The starting design was a nanobody that, as modelled, lay along a strand and a neighbouring helix of the nucleoid-associated protein HA039_15255 from Streptomyces liangshanensis. All structures and outcomes described here were computed, and none was measured in an experiment.

Target sequence: MSQLLQQAQQMQAGLLAAQRELTELAIEGSAGGGAVRVTVDGALQLKHVFIAPEAADPNDTEHLARLILTATENARASARETATSALLPAIADTLTHGIRQHLDPRHPNAAQRPRPTPE

Starting nanobody, numbered sequentially rather than by an antibody scheme: QVQLVESGGGVVQTGDSLMLSCTVSGHTSNIYAMGWFRQTPRKQREFVAAILVSNGNKIYGNSVKGRFTVSRDNAKNMVYLRMNSLKPEDTAVYFCAVLLDRSPAPIMADGYNYWGQGTQVTVSS

This is the structural model for those sequences.
Amino acid sequence: MSQLLQQAQQMQAGLLAAQRELTELAIEGSAGGGAVRVTVDGALQLKHVFIAPEAADPNDTEHLARLILTATENARASARETATSALLPAIADTLTHGIRQHLDPRHPNAAQRPRPTPE
Amino acid sequence: QVQLVESGGGVVQTGDSLMLSCTVSGHTSNIYAMGWFRQTPRKQREFVAAILVSNGNKIYGNSVKGRFTVSRDNAKNMVYLRMNSLKPEDTAVYFCAVLLDRSPAPIMADGYNYWGQGTQVTVSS
Repeated sequence: MSQLLQQAQQMQAGLLAAQRELTELAIEGSAGGGAVRVTVDGALQLKHVFIAPEAADPNDTEHLARLILTATENARASARETATSALLPAIADTLTHGIRQHLDPRHPNAAQRPRPTPE
Repeated sequence: QVQLVESGGGVVQTGDSLMLSCTVSGHTSNIYAMGWFRQTPRKQREFVAAILVSNGNKIYGNSVKGRFTVSRDNAKNMVYLRMNSLKPEDTAVYFCAVLLDRSPAPIMADGYNYWGQGTQVTVSS
């Protein structure tokens, strides 16, 4: 099997591993002084919502809804930032590794040799 | 410029709880995140938990989510790790660390600027 196919598989495996690591994280945001807390993973999937009894007033459900939205957006903002900061180095490493393996200006057929460009 | 001192480690039994503390001193005005990492002799440093200073948001690694809680006392420049339902697999040296910059992510040890000396936690069967 060609060296190029093996390298492409390693690059894909590295990106998939980074994505899996992100989905295993738990990122918690809060609102109302902690009365509502929302947990998402690194892929922005909602995993858990905590509502303190004092935030669950049946006579003011609009306020509870706003707290949930705020906590969710806080959690997702941190999750997006974490995912971007974690994935950018992985993407850069993948591209740099592929470029180094193809030290000529051409694609995989000519690119059995890495390009001599900086990362 | 920032100094970190962990405390609270020790030997406990499976199922026990333990709380680690980290005192942060020096120039603390630009801290982005405070994190906990752990290391065993044969493994690279593992991300445990972090708290973001600006909004109090918390991040937990897979192996500890649901069991550990990170928290912060702003007034005392302290960060805590409450460890519940401890398992022998939690045996490690635990490090507190400070991240000054949004990049790399709080889960990445290589980005942290200042580290404590570590405190040993040992969980017996």

The nanobody's Lys58 and Tyr60 paired backbone to backbone with the target's Glu28 and Ala26, while Ile59 packed on Ile27 between them. From the framework, Phe47, Asn62 and Lys65 covered target residues Glu24 to Ala26. Along the target helix, the binder's Asn57 hydrogen-bonded to Ser78 and the Asn74 backbone, and both Tyr32 and Arg102 engaged Glu81. In CDR3, Ala105 rested on the target's Thr82 and Ser85, and Ile107 on Leu25 and Thr82.

Trial 1 made S103R and P104Y in CDR3, and predicted binding was improved. Ser103 had no steady contact and Pro104 only grazed the target's Ser85; both new side chains merely brushed that serine. Elsewhere, Tyr32 gained packing on target Glu81 as Arg102 lost it. Replacing a proline may have let the loop settle differently, but neither substitution can be credited alone. This design became the parent.

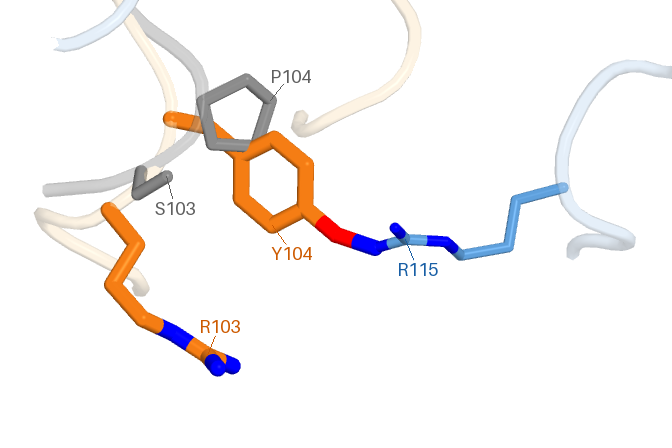
S103R and P104Y near target Arg115, with the old binder laid onto the new pose, old side chains gray, new ones orange and target residues blue. In every panel, a dashed line is a polar contact in that particular model; the text follows the consensus of the predictions, so the two can differ.

Trial 2 combined Y32W in CDR1 with N57L in CDR2 and ranked far worse. Tyr32 had hydrogen-bonded to the target's Glu81, and Asn57 to Ser78 and the Asn74 backbone. Tryptophan lacks the tyrosine hydroxyl and leucine has no polar side-chain atoms, so either could explain why the model found no reliable pose.

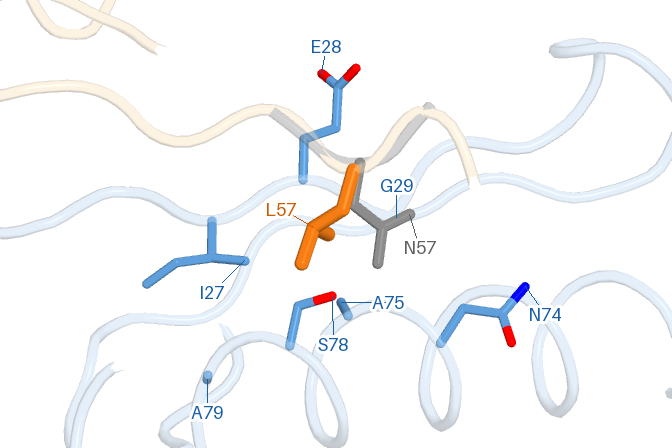
N57L laid onto the parent's pose, near target Glu28, Asn74 and Ser78.

In trial 3, A109E in CDR3 gave a much poorer predicted binder, with no dependable placement on the target. Ala109 had made no steady contact, so the contacts do not explain this. A larger, charged side chain may have disturbed the fold of the loop.

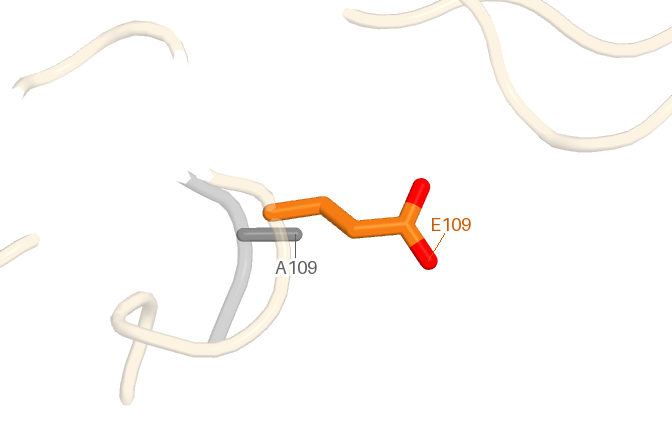
A109E, with no target residue close enough to be drawn.

Trial 4, N55S with K58N in CDR2, was strongly disfavored by the calculation. Asn55 had only skimmed the target's Ser78, and Lys58 had bonded to Glu28 through its backbone, which asparagine could in principle do too. Even so, the pose became uncertain. Losing a positive charge beside that glutamate is one possible cause.

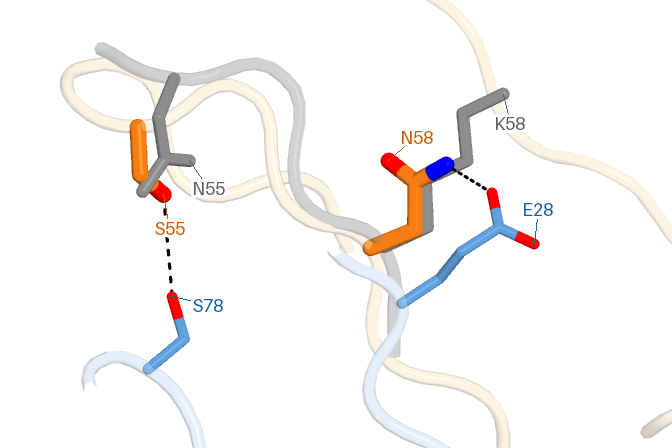
N55S and K58N with target Glu28 and Ser78.

With L99G in trial 5, predicted binding was reduced. Neither residue made steady target contact from this CDR3 position, yet Tyr32 lost its hydrogen bond and packing with the target's Glu81. Lys65 also lost its bond to the backbone of target Glu24, although Asn62 gained one there. Leu99 probably supported the binding loops from behind, which a flexible glycine could not do.

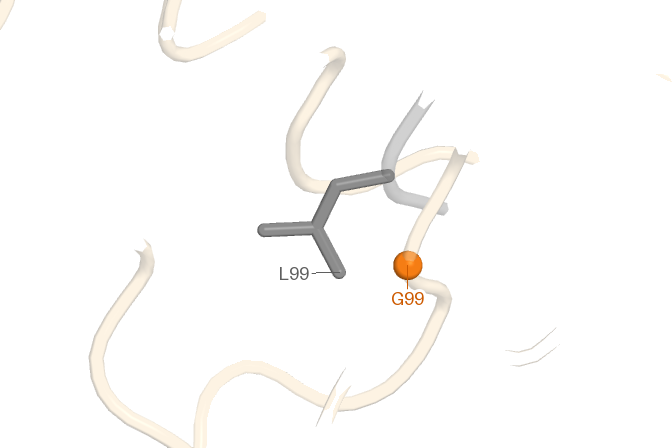
L99G, with no target residue near enough to show.

Trial 6 introduced I107K, which was far inferior by the score. Ile107 had packed on the target's Leu25, and with lysine no convincing complex emerged. Although glutamates lie nearby on the target, the spot seems to need a hydrophobic partner, and burying a charge against leucine would be costly.

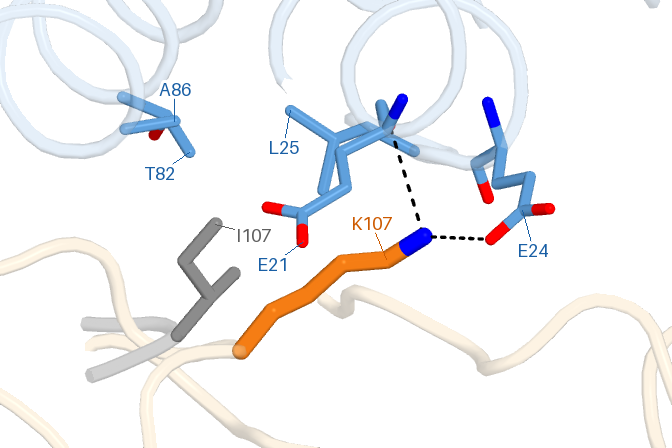
I107K among target Glu21, Glu24, Leu25, Thr82 and Ala86.

L52V and R102L, paired in trial 7, ranked much worse and left the binding mode unresolved. Leu52 in CDR2 had lightly touched the target's Ser78, and valine has less reach. Arg102 had formed a salt bridge with Glu81, which leucine cannot make. The two effects could not be separated.

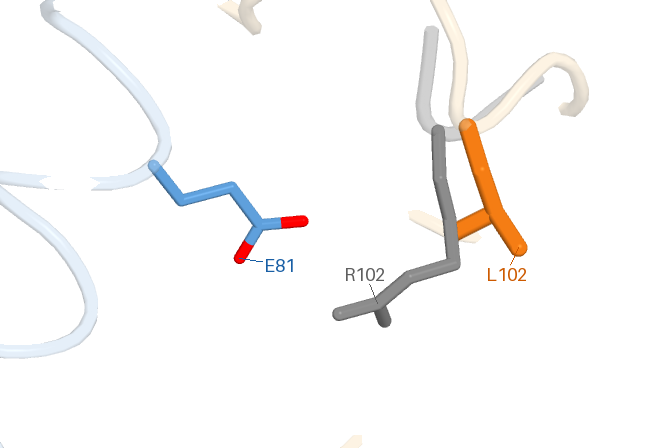
R102L beside target Glu81, laid onto the parent's pose.

Trial 8 tested N55T alone, and predicted binding was sharply reduced, with no trustworthy pose. Asn55's marginal contact with the target's Ser78 hardly accounts for that. Asparagine often stabilizes tight turns, so it may have shaped CDR2 in a way threonine could not. The serine in trial 4 might have had the same difficulty.

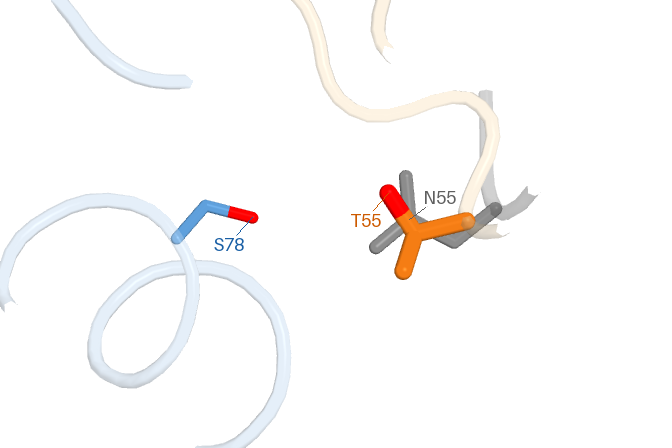
N55T next to target Ser78.

The Y32S and I59N variant of trial 9 was a far poorer predicted binder. Tyr32 had reached the target's Glu81, and Ile59 had packed on Ile27. Serine is probably too short for the first job and asparagine too polar for the second. The model could not place the variant with confidence, and either change may have been responsible.

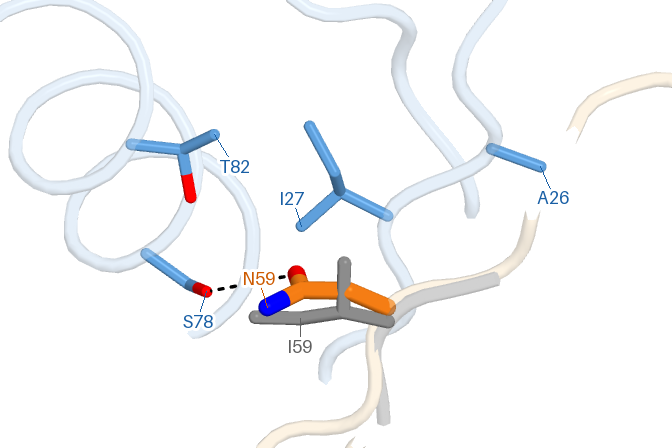
I59N near target Ala26, Ile27, Ser78 and Thr82.

In trial 10, the calculation heavily disfavored L52R with A105G. Leu52 had sat just within reach of the target's Ser78, while Ala105 packed on Ser85 and Ala86. Arginine might have been expected to find Glu81, but no reliable pose appeared. It may have put charge into a sheltered space, or glycine may have loosened CDR3 while removing the packing methyl group.

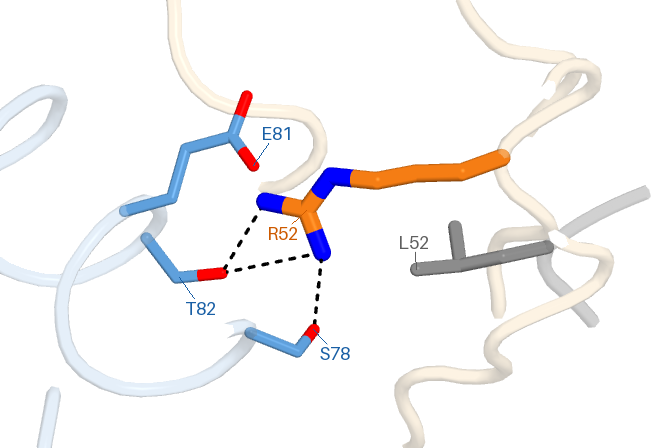
L52R with target Ser78, Glu81 and Thr82.

Trial 11 brought together N57Y and Y104D and ranked far below the parent, without a settled pose. Asn57 had fitted against the target's Glu28, Asn74 and Ser78, where a tyrosine ring would be unlikely to reproduce its short-range hydrogen bonds. Tyr104 had only grazed Ser85, but aspartate added negative charge facing an already acidic surface, so it too may have contributed.

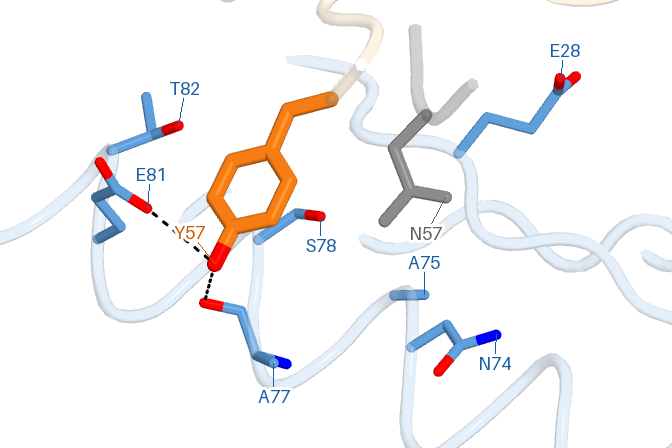
N57Y among target Glu28, Asn74, Ser78 and Glu81.

Trial 12 made the single substitution L52W, and predicted binding was greatly improved. Where leucine had just brushed the target's Ser78, tryptophan packed on both Ser78 and Ile27. Its broad ring appears to have filled the space between strand and helix. The pose shifted, with Arg103 gaining a backbone hydrogen bond to target Ser85, and Ala105 and Ile107 packing on Thr82. In exchange, Tyr32 lost its packing on Glu81, Asn57 its packing on Ser78, and Arg102 its salt bridge, which was evidently dispensable in this pose. The variant became the parent, carrying S103R and P104Y with it.

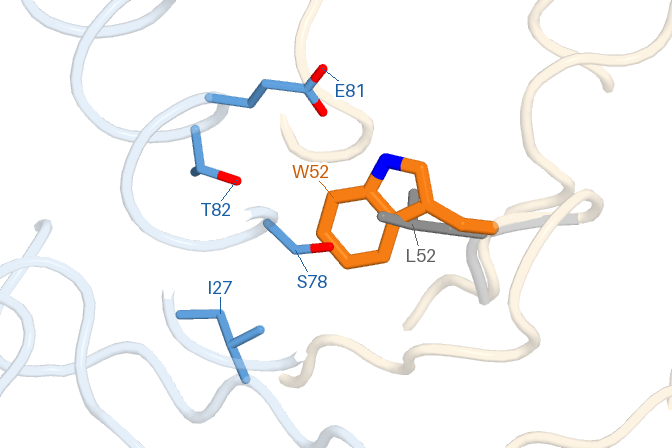
L52W with target Ile27, Ser78, Glu81 and Thr82.

A105K, in trial 13, was markedly inferior by the score. Ala105 had packed on the target's Thr82, and the lysine variant had no credible pose. The loop probably ran too close to the helix for a long, charged side chain, even with the target's Glu81 nearby.

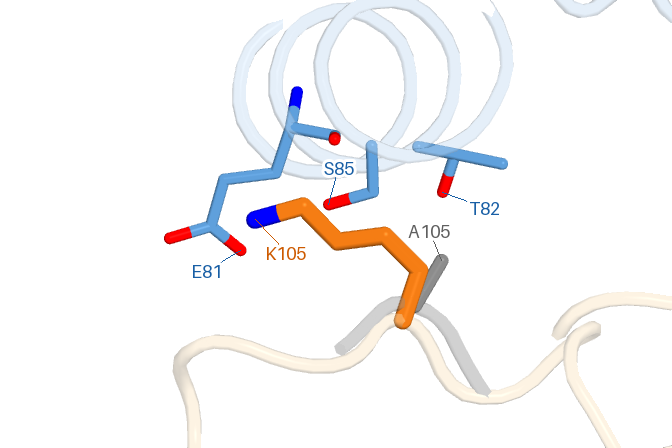
A105K laid onto the parent's pose, by target Glu81, Thr82 and Ser85.

Trial 14 combined W52P with L99G, giving a much poorer predicted binder that the model could not place reliably. Proline removed the ring that had packed on the target's Ile27 and Ser78, and may also have distorted CDR2. Leu99 still had no steady target contact, but glycine there had been disfavored in trial 5, so both changes probably cost something.

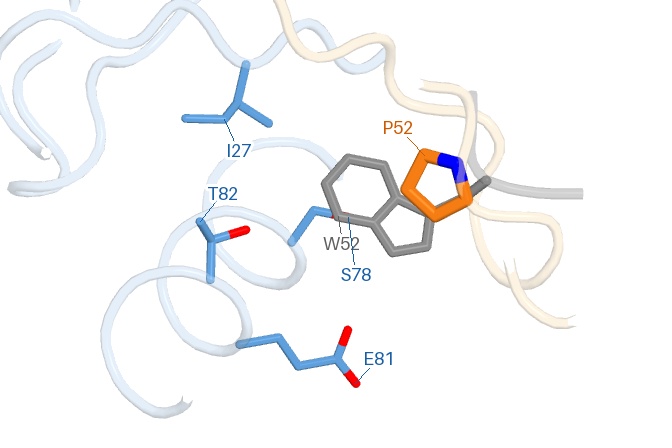
W52P laid onto the parent's pose, near target Ile27, Ser78, Glu81 and Thr82.

For N57Y with I59V in trial 15, predicted binding was severely reduced and the pose was again uncertain. Tyrosine replaced the amide that bonded to the target's Asn74 and Ser78, and valine shortened the side chain lying on Ile27. Every variant lacking Asn57 had fared badly, which suggests it mattered, though each carried a second substitution.

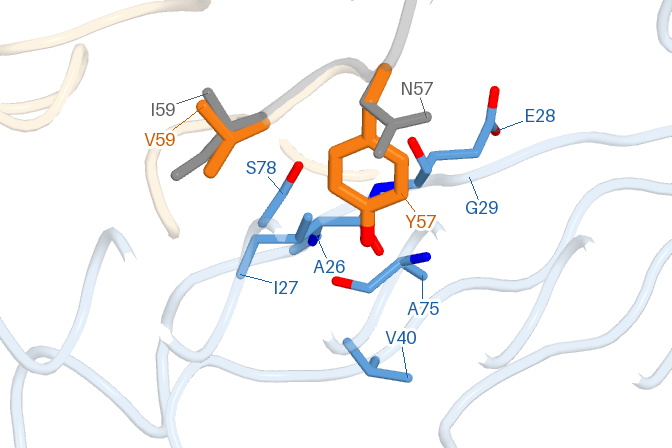
N57Y and I59V laid onto the parent's pose, with target Ile27, Glu28 and Ser78.

Trial 16 tried Y32H, and predicted binding was essentially unchanged. Histidine kept the hydrogen bond to the target's Glu81, so a smaller polar ring could apparently do the same job. Trp52 gained a hydrogen bond and packing with that glutamate, but these brought no clear advantage, and the parent was retained.

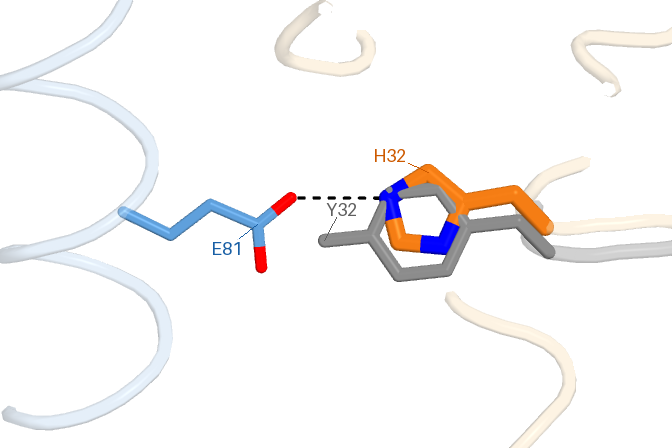
Y32H with target Glu81.

The best design overall was that of trial 12, carrying L52W, S103R and P104Y. It ranked far better than the start, and its interface was predicted with confidence.

Final sequence: QVQLVESGGGVVQTGDSLMLSCTVSGHTSNIYAMGWFRQTPRKQREFVAAIWVSNGNKIYGNSVKGRFTVSRDNAKNMVYLRMNSLKPEDTAVYFCAVLLDRRYAPIMADGYNYWGQGTQVTVSS

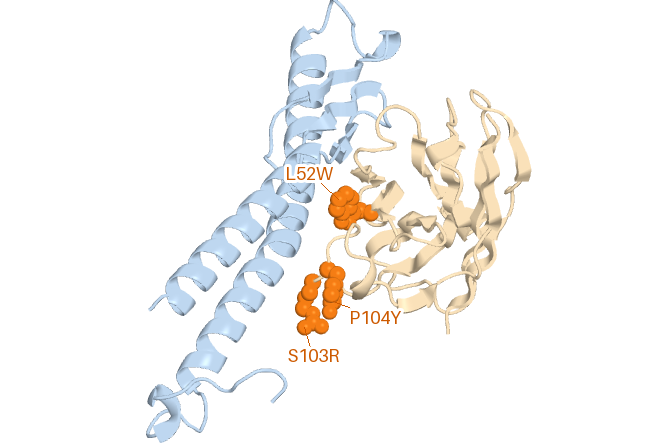
The whole final complex, with the target pale blue, the binder pale orange and side chains that differ from the start as orange spheres.

Against this target, the predictions favor a binder that pairs with the strand and packs between it and the helix. The backbones of binder residues 58 and 60 supplied the pairing, with Asn62 and Lys65 extending it toward target Glu24. The clearest gain came from a large aromatic at position 52, against the target's Ile27 and Ser78. Hydrophobic side chains suited position 59, on Ile27, and position 107, on Leu25 and Thr82. Along the helix, the predictions favor a compact hydrogen-bonding residue such as asparagine at 57, tyrosine or histidine at 32 for Glu81, and a small alanine at 105. Arg103 and Met108 completed the contact at target Ser85.

The calculations argue against lysine at 105 or 107, even with acidic target residues nearby. They also disfavor glutamate at 109, threonine at 55 and glycine at 99, where the original residues made little or no target contact and probably served to hold the binding loops in shape.